The target is a STAS domain-containing protein.

Target sequence: MAAIALPENLDLKAAAPLKAALVERRGAAIEIEADKVRRLGGLCLQVLLAGRKAWEQDGQVFSIKGPSEAFVETIRLFGAEGALLSAEFQGAES

Starting minibinder sequence: MSLKEVGEAIEEYRPYFDSIDDLDEDELLEILTRIYPAEKEEIDKGATVEELRINLKVMVDDVRLL

Co-folded model of the target and the binder:
């Protein structure tokens, strides 16, 4: 299983490195560690959505692990919660 | 800003997607700041033409996949 630890600041400068990291790890299940994220920009969100689509096409697991409050709030504002998080995502409390 | 609003802004610039390498710095700045206005301060602080072009190419790749 591959893993990527997302940095605190997912802005425009982070988008290309994030995409490259996903491309390098394509072909295996992946775990995206989102527990440290303080800011999620629109382009980085698109990178994650495209990555999930790519893993789905490969038949490989793509999971977001431990998403921070800032991460969850942002994807809700974008309307992307269902696309990136499982239907069972209800935080760590379940 | 919602994914719908981002998508609408992206569609405004779809005619440029096959000519990204022909865009100058002012055009790249305009496109990225209109699609991602929350990133304007970062862009203004010192994004290079190369960085802007790469970001736009990343965006276009993702749009085509999604």
């Amino acid at each position: 299983m591959a893993a990527i630890a997302l940095p605190e600041n997912l802005d425009l400068k982070a988008a290309a490195p994030l995409k490259a990291a996903l491309v390098e790890r394509r072909g295996a299940a992946i775990e995206i560690e989102a527990d440290k994220v303080r800011r999620l920009g629109g382009l980085c969100l698109q990178v994650l959505l495209a990555g999930r689509k790519a893993w789905e096409q490969d038949g490989q697991v793509f999971s977001i692990k431990g998403p921070s409050e800032a991460f969850v709030e942002t994807i809700r504002l974008f309307g992307a919660e269902g696309a990136l998080l499982s239907a069972e995502f209800q935080g760590a409390e379940s | 800003m919602s994914l719908k609003e981002v998508g609408e802004a992206i569609e405004e610039y779809r005619p440029y997607f096959d000519s990204i390498d022909d865009l100058d710095e002012d055009e790249l700045l305009e496109i990225l700041t209109r699609i991602y206005p929350a990133e304007k301060e970062e862009i203004d602080k010192g994004a290079t033409v190369e960085e802007l072009r790469i970001n736009l190419k990343v965006m276009v790749d993702d749009v085509r996949l999604l």

All structures and binding effects described here are computed predictions, not measurements.

## Met1 to Gln and Val6 to Met

The first variant swaps binder Met1 to Gln and Val6, in helix 1, to Met. Met1 only grazes target Leu77 and Phe78, and Val6 grazes target Gln46 and Phe78. The predicted grip on the target tightens, and this variant becomes the parent, the design on which further swaps are made and judged. Gln1 now rests against target Phe78 and Met6 against target Gly42, though neither swap can be credited alone.

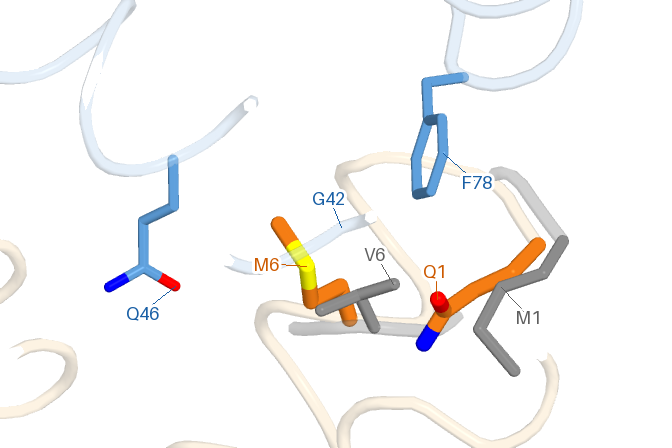
Met1 to Gln and Val6 to Met, with old side chains gray, new ones orange, and target Gly42, Gln46 and Phe78 blue. Dashes in these pictures mark polar contacts in a single prediction; the description keeps to bonds found in a majority of the models.

## Met59 to Ser

Binder Met59, in helix 4, lies against target Leu43 and hydrogen-bonds through its backbone to target Gln46. The predicted effect of Ser is strongly detrimental. No reliable bound arrangement emerges, plausibly because a small polar side chain leaves Leu43 uncovered.

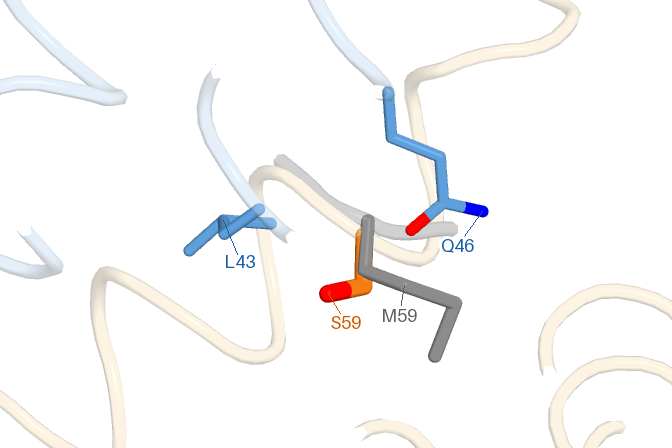
Met59 to Ser, with target Leu43 and Gln46.

## Asp24 to Ser

Binder Asp24 occupies a loop with no persistent target contact. After the swap to Ser, predicted binding remains comparable and the parent is kept. Ser24 also stays clear of the target, which probably explains the indifference.

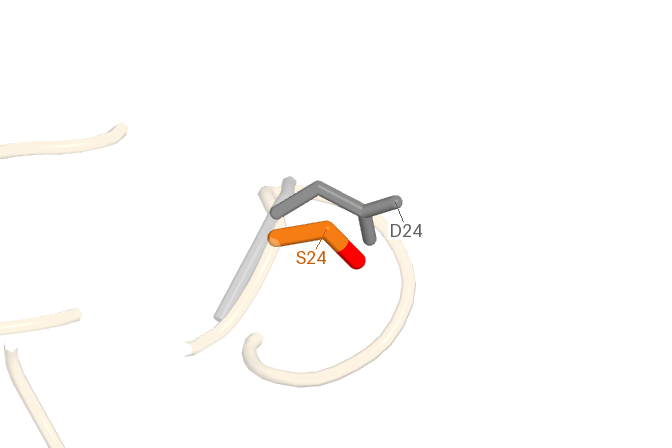
Asp24 to Ser, with no target residue near enough to draw.

## Ala47 to Leu

Binder Ala47 also lies in a loop without lasting target contact. Binding-wise, the Leu variant is predicted to be improved, and it becomes the parent. Leu47 reaches target Leu12 and Lys13, probably burying nonpolar surface that alanine cannot. Elsewhere, binder Met6 gains contact with target Gln46 and binder Val58 with target Leu43, while binder Asn55 hydrogen-bonds to the target Leu12 backbone.

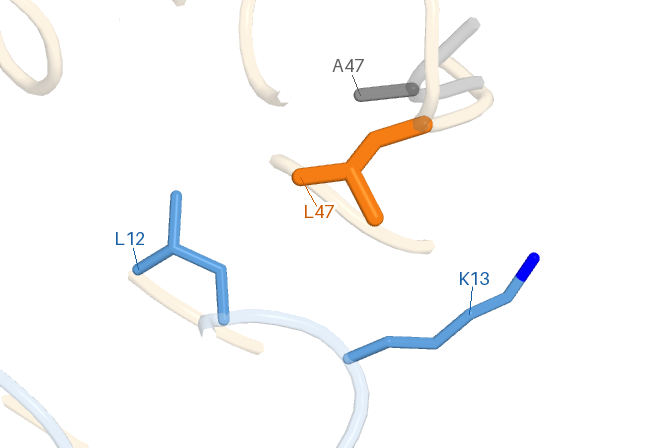
Ala47 to Leu, with target Leu12 and Lys13.

## Met6 to Ile

Binder Met6 now spans target Gly42, Gln46 and Phe78. With Ile, the modelled grip loosens. Ile6 keeps only Phe78, suggesting that a shorter, branched chain lacks the necessary reach.

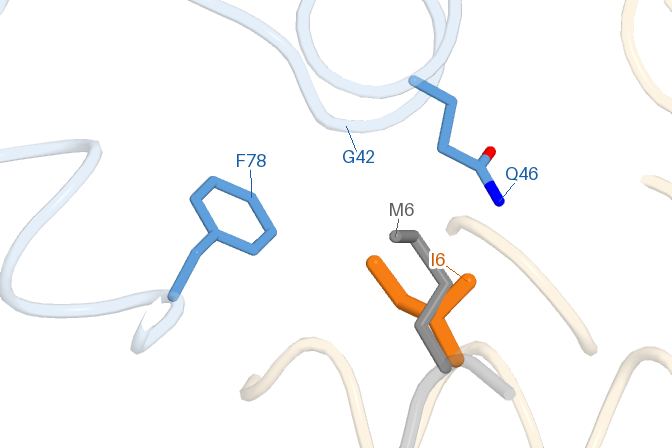
Met6 to Ile, with target Gly42, Gln46 and Phe78.

## Met6 to Gln

The same Met6, touching target Gly42, Gln46 and Phe78, is swapped to Gln. The computed effect on binding is detrimental. Gln6 merely brushes Gly42 and Phe78. Since glutamine is similar in length, methionine's nonpolar character probably matters too.

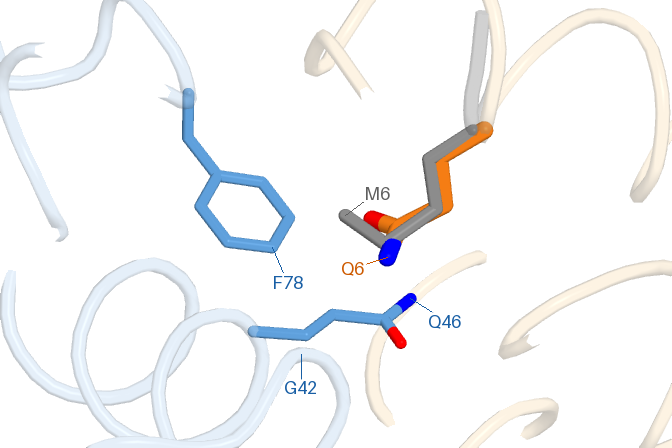
Met6 to Gln, with target Gly42, Gln46 and Phe78.

## Ser2 to Ile

Binder Ser2, just before helix 1, lightly touches target Leu77 and Phe78. After the swap to Ile, predicted binding deteriorates sharply. Ile2 sits more fully against both, so local contacts do not explain the result, although binder Glu42 loses a salt bridge to target Arg39. Serine often caps the start of a helix, a role isoleucine could not fill.

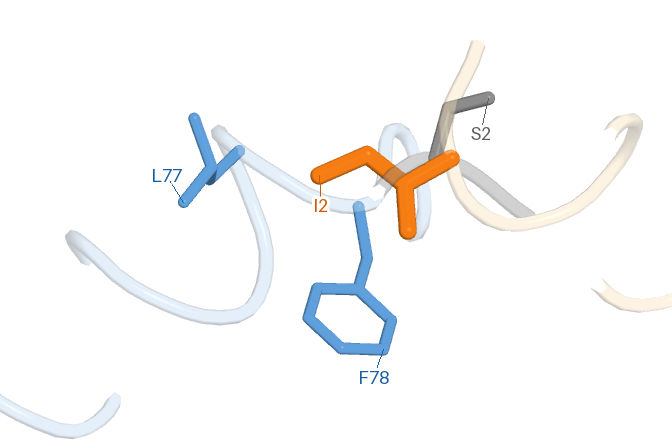
Ser2 to Ile, with target Leu77 and Phe78.

## Glu51 to Tyr

Binder Glu51, in helix 4, forms a salt bridge with target Lys13. The Tyr variant is predicted to be severely impaired in binding. It cannot be placed on the target with confidence. The charge pair is gone, but crowding by the ring may be the greater problem.

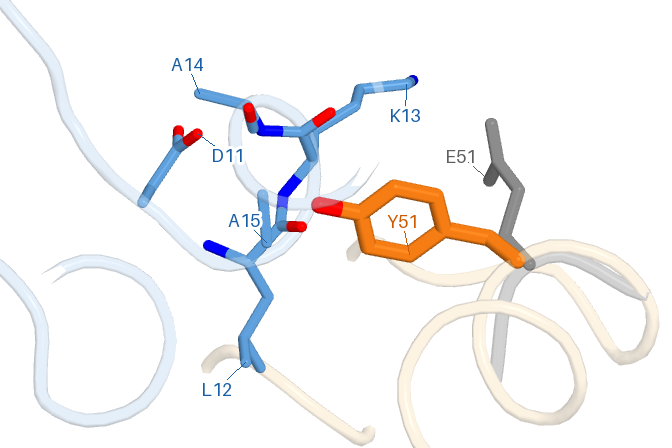
Glu51 to Tyr, laid onto the parent's pose, with target Asp11 through Ala15.

## Glu39 to Trp

Binder Glu39, in a loop, contacts target Leu12 and pairs with target Arg39. With Trp, the predicted grip loosens greatly. No dependable complex results, perhaps because the bulky, neutral indole fits poorly and cannot replace the salt bridge.

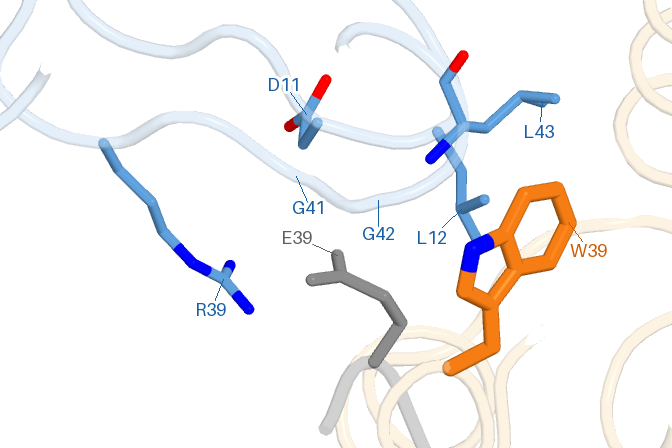
Glu39 to Trp, with target residues including Asp11, Leu12 and Arg39.

## Met59 to Val and Asp62 to Ala

Both swaps lie in binder helix 4. Met59 covers target Leu43, while Asp62 pairs with target Lys19, touches target Val47 and Ala50, and hydrogen-bonds to the Val47 backbone. Their joint predicted effect is neutral, and the parent stays. Val59 still meets Leu43, Ala62 makes only faint contact, and binder Asp61 takes over the Lys19 salt bridge. The swaps could each be harmless or could offset one another.

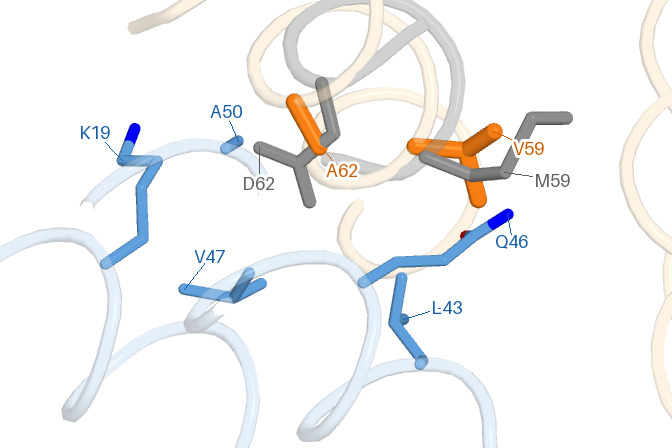
Met59 to Val and Asp62 to Ala, with target Lys19, Leu43, Gln46, Val47 and Ala50.

## Ile43 to Glu

Binder Ile43, in helix 3, leans on target Leu12. After the swap to Glu, modelled binding deteriorates. Glu43 keeps that contact, but a carboxylate probably suits the leucine less well. Hydrogen bonds appear elsewhere, while binder Glu39 loses its salt bridge and binder Met6 and Val58 lose some packing.

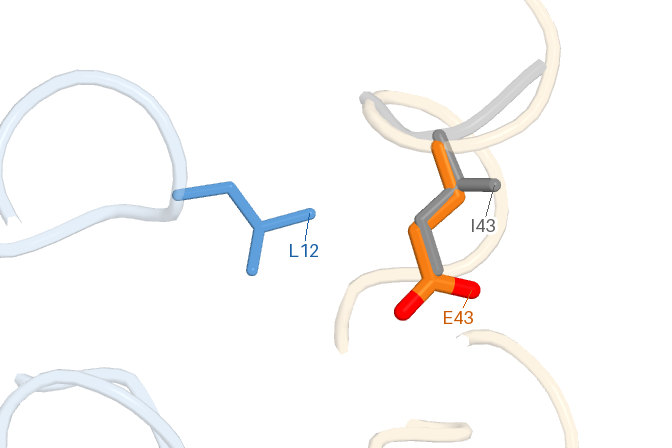
Ile43 to Glu, with target Leu12.

## Glu39 to Arg

Here binder Glu39, the partner of target Leu12 and Arg39, becomes Arg. Binding-wise, the variant is expected to be greatly impaired. Its placement is uncertain, and repulsion from target Arg39 is a likely cause. As with Trp, the acidic group is lost.

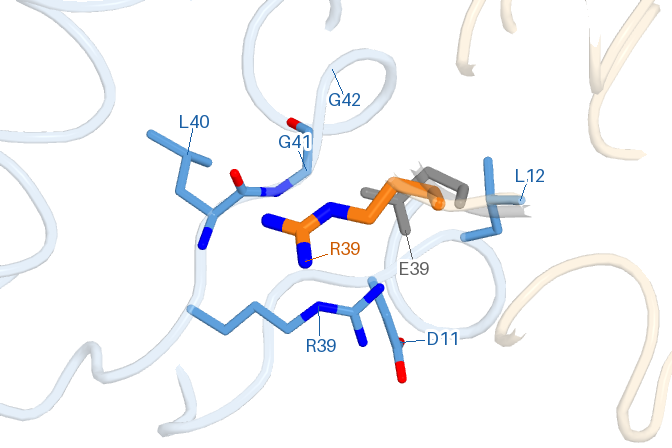
Glu39 to Arg, laid onto the parent's pose, with target residues including Asp11, Leu12 and Arg39.

## Thr33 to Ser and Glu42 to Arg

Binder Thr33, in helix 2, makes no stable target contact. Binder Glu42, in helix 3, touches target Asp11 and Leu12, hydrogen-bonds to the target backbone at Leu12 and Lys13, and pairs with target Arg39. With both swaps, the predicted grip loosens markedly. Ser33 remains uninvolved. Arg42 replaces the like-charge approach to Asp11 with a salt bridge, but forfeits the backbone bonds and the Arg39 pairing and sits near positive Lys13. That trade may explain the loss, although the swap is not isolated.

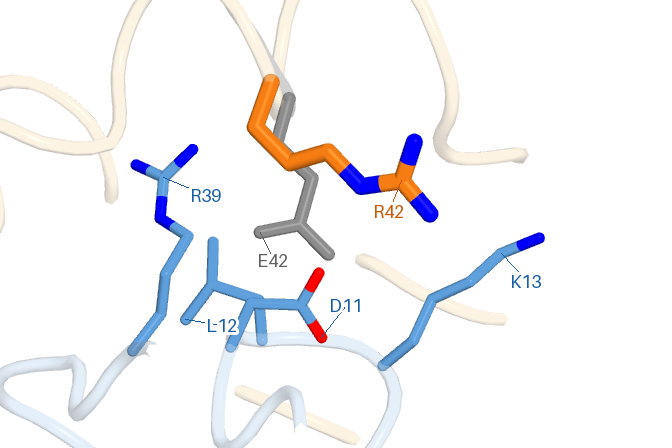
Glu42 to Arg, with target Asp11, Leu12, Lys13 and Arg39.

## Gln1 to Tyr and Glu42 to Tyr

Binder Gln1 skims target Leu77 and Phe78, and binder Glu42 holds the polar network just described. The computed effect of swapping both to Tyr is strongly detrimental. Tyr1 remains marginal. Tyr42 contacts target Asp11 and hydrogen-bonds to target Arg39, but lacks the backbone bonds. Both variants at position 42 lose these bonds and the salt bridge of binder Glu39, suggesting, without proving, a shared cause.

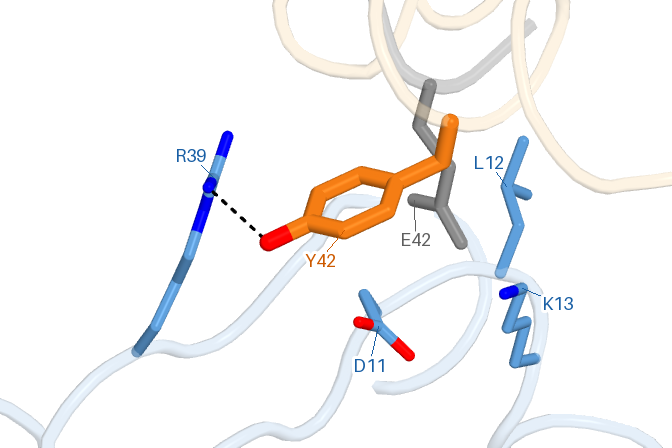
Glu42 to Tyr, with target Asp11, Leu12, Lys13 and Arg39.

## Ser2 to Leu

Binder Ser2, at the fringe of target Leu77 and Phe78, now becomes Leu. Predicted binding deteriorates steeply. Leu2 settles against both, while binder Leu3 loses target Ala80. As with Ile, added packing may not repay the loss of a possible helix cap.

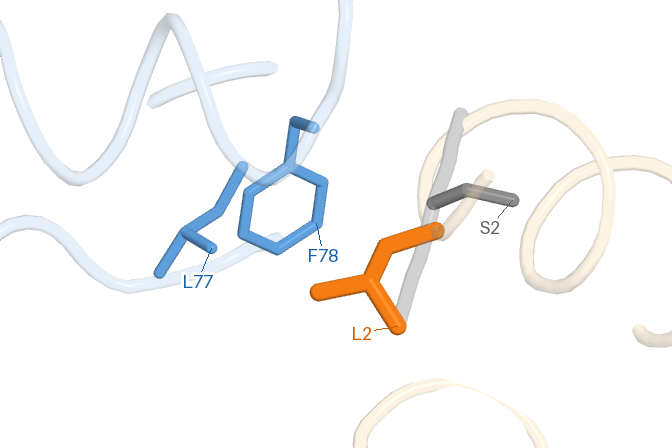
Ser2 to Leu, with target Leu77 and Phe78.

## Val58 to Tyr and Leu66 to Lys

Binder Val58, in helix 4, fits against target Ala16 and Leu43. The binder's terminal Leu66 contacts target Leu49, Ala50 and Lys53. The variant is predicted to be badly impaired in binding, with no well-defined complex. Tyrosine may be too large and lysine too polar, but their contributions cannot be separated.

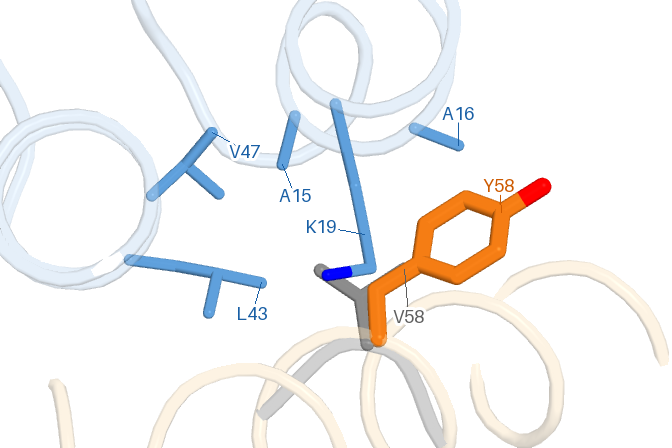
Val58 to Tyr, laid onto the parent's pose, with target Ala15, Ala16, Lys19, Leu43 and Val47.

## Asp62 to Ala

Binder Asp62, which engages target Lys19, Val47 and Ala50, is now swapped to Ala alone. The predicted grip tightens, and this variant becomes the parent. Ala62 nestles against target Gln46 and Val47, and binder Asp61 takes over Lys19. Binder Val58 gains target Ala15 and the binder Leu65 backbone bonds to target Arg26, although binder Leu66 loses target Leu49. Alanine probably avoids burying a charge between the helices. By comparison, Met59 to Val appears to cancel this benefit in the earlier pair.

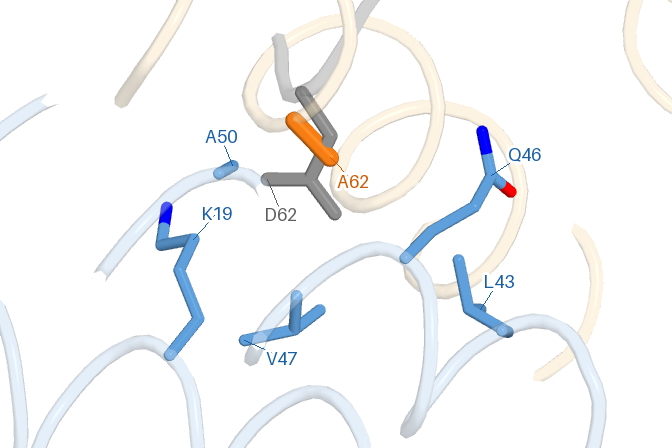
Asp62 to Ala, with target Lys19, Leu43, Gln46, Val47 and Ala50.

## Glu51 to Gly

In this parent, binder Glu51 only brushes target Lys13. The predicted effect of Gly is neutral, and the parent is retained. Gly51 makes no lasting contact. The glutamate thus seems dispensable here, which points to bulk as the problem with Tyr, albeit in a different parent.

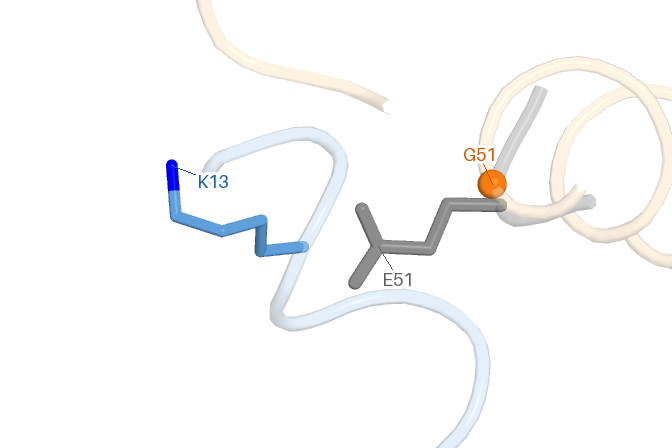
Glu51 to Gly, with target Lys13.

## What the predictions favor

The best design carries Met1 to Gln, Val6 to Met, Ala47 to Leu and Asp62 to Ala. It is predicted to bind far better than the starting design, with a confidently modelled interface.

Final sequence: QSLKEMGEAIEEYRPYFDSIDDLDEDELLEILTRIYPAEKEEIDKGLTVEELRINLKVMVDAVRLL

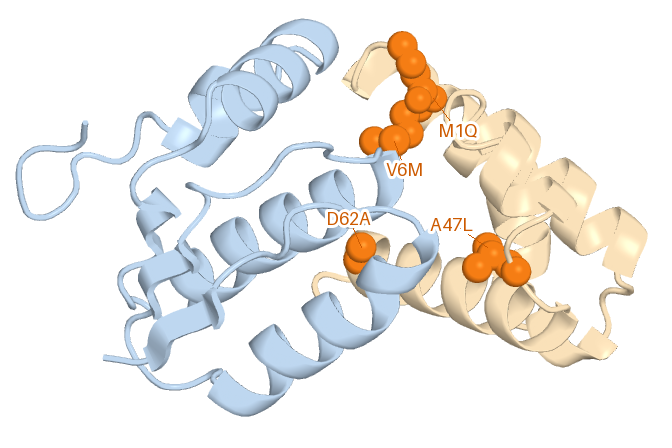
The final complex, with the target pale blue, the binder pale orange and side chains that differ from the start as orange spheres.

The predictions favor nonpolar side chains sized to the target's helical face. Binder Leu3 covers target Leu49, Phe78 and Ala80, while binder Tyr36 meets target Gly42, Leu43 and Gln46, though neither is varied. Long, flexible methionine is preferred at binder positions 6 and 59. Binder position 62 favors alanine over aspartate, leaving Asp61 to pair with target Lys19, and binder Val58 and Leu66 extend the nonpolar contact.

Around target Leu12, the predictions favor hydrophobic binder Ile43 and Leu47 alongside acidic residues: binder Glu39 for target Arg39, and binder Glu42 for the target backbone at Leu12 and Lys13. Binder positions 24 and 51 tolerate small replacements. The binder changes to avoid are large aliphatic residues in place of Ser2, shorter or polar residues at 6 and 59, an acid at 43, aromatic or basic residues at 39 and probably 42, and a bulky ring at 51 and possibly 58.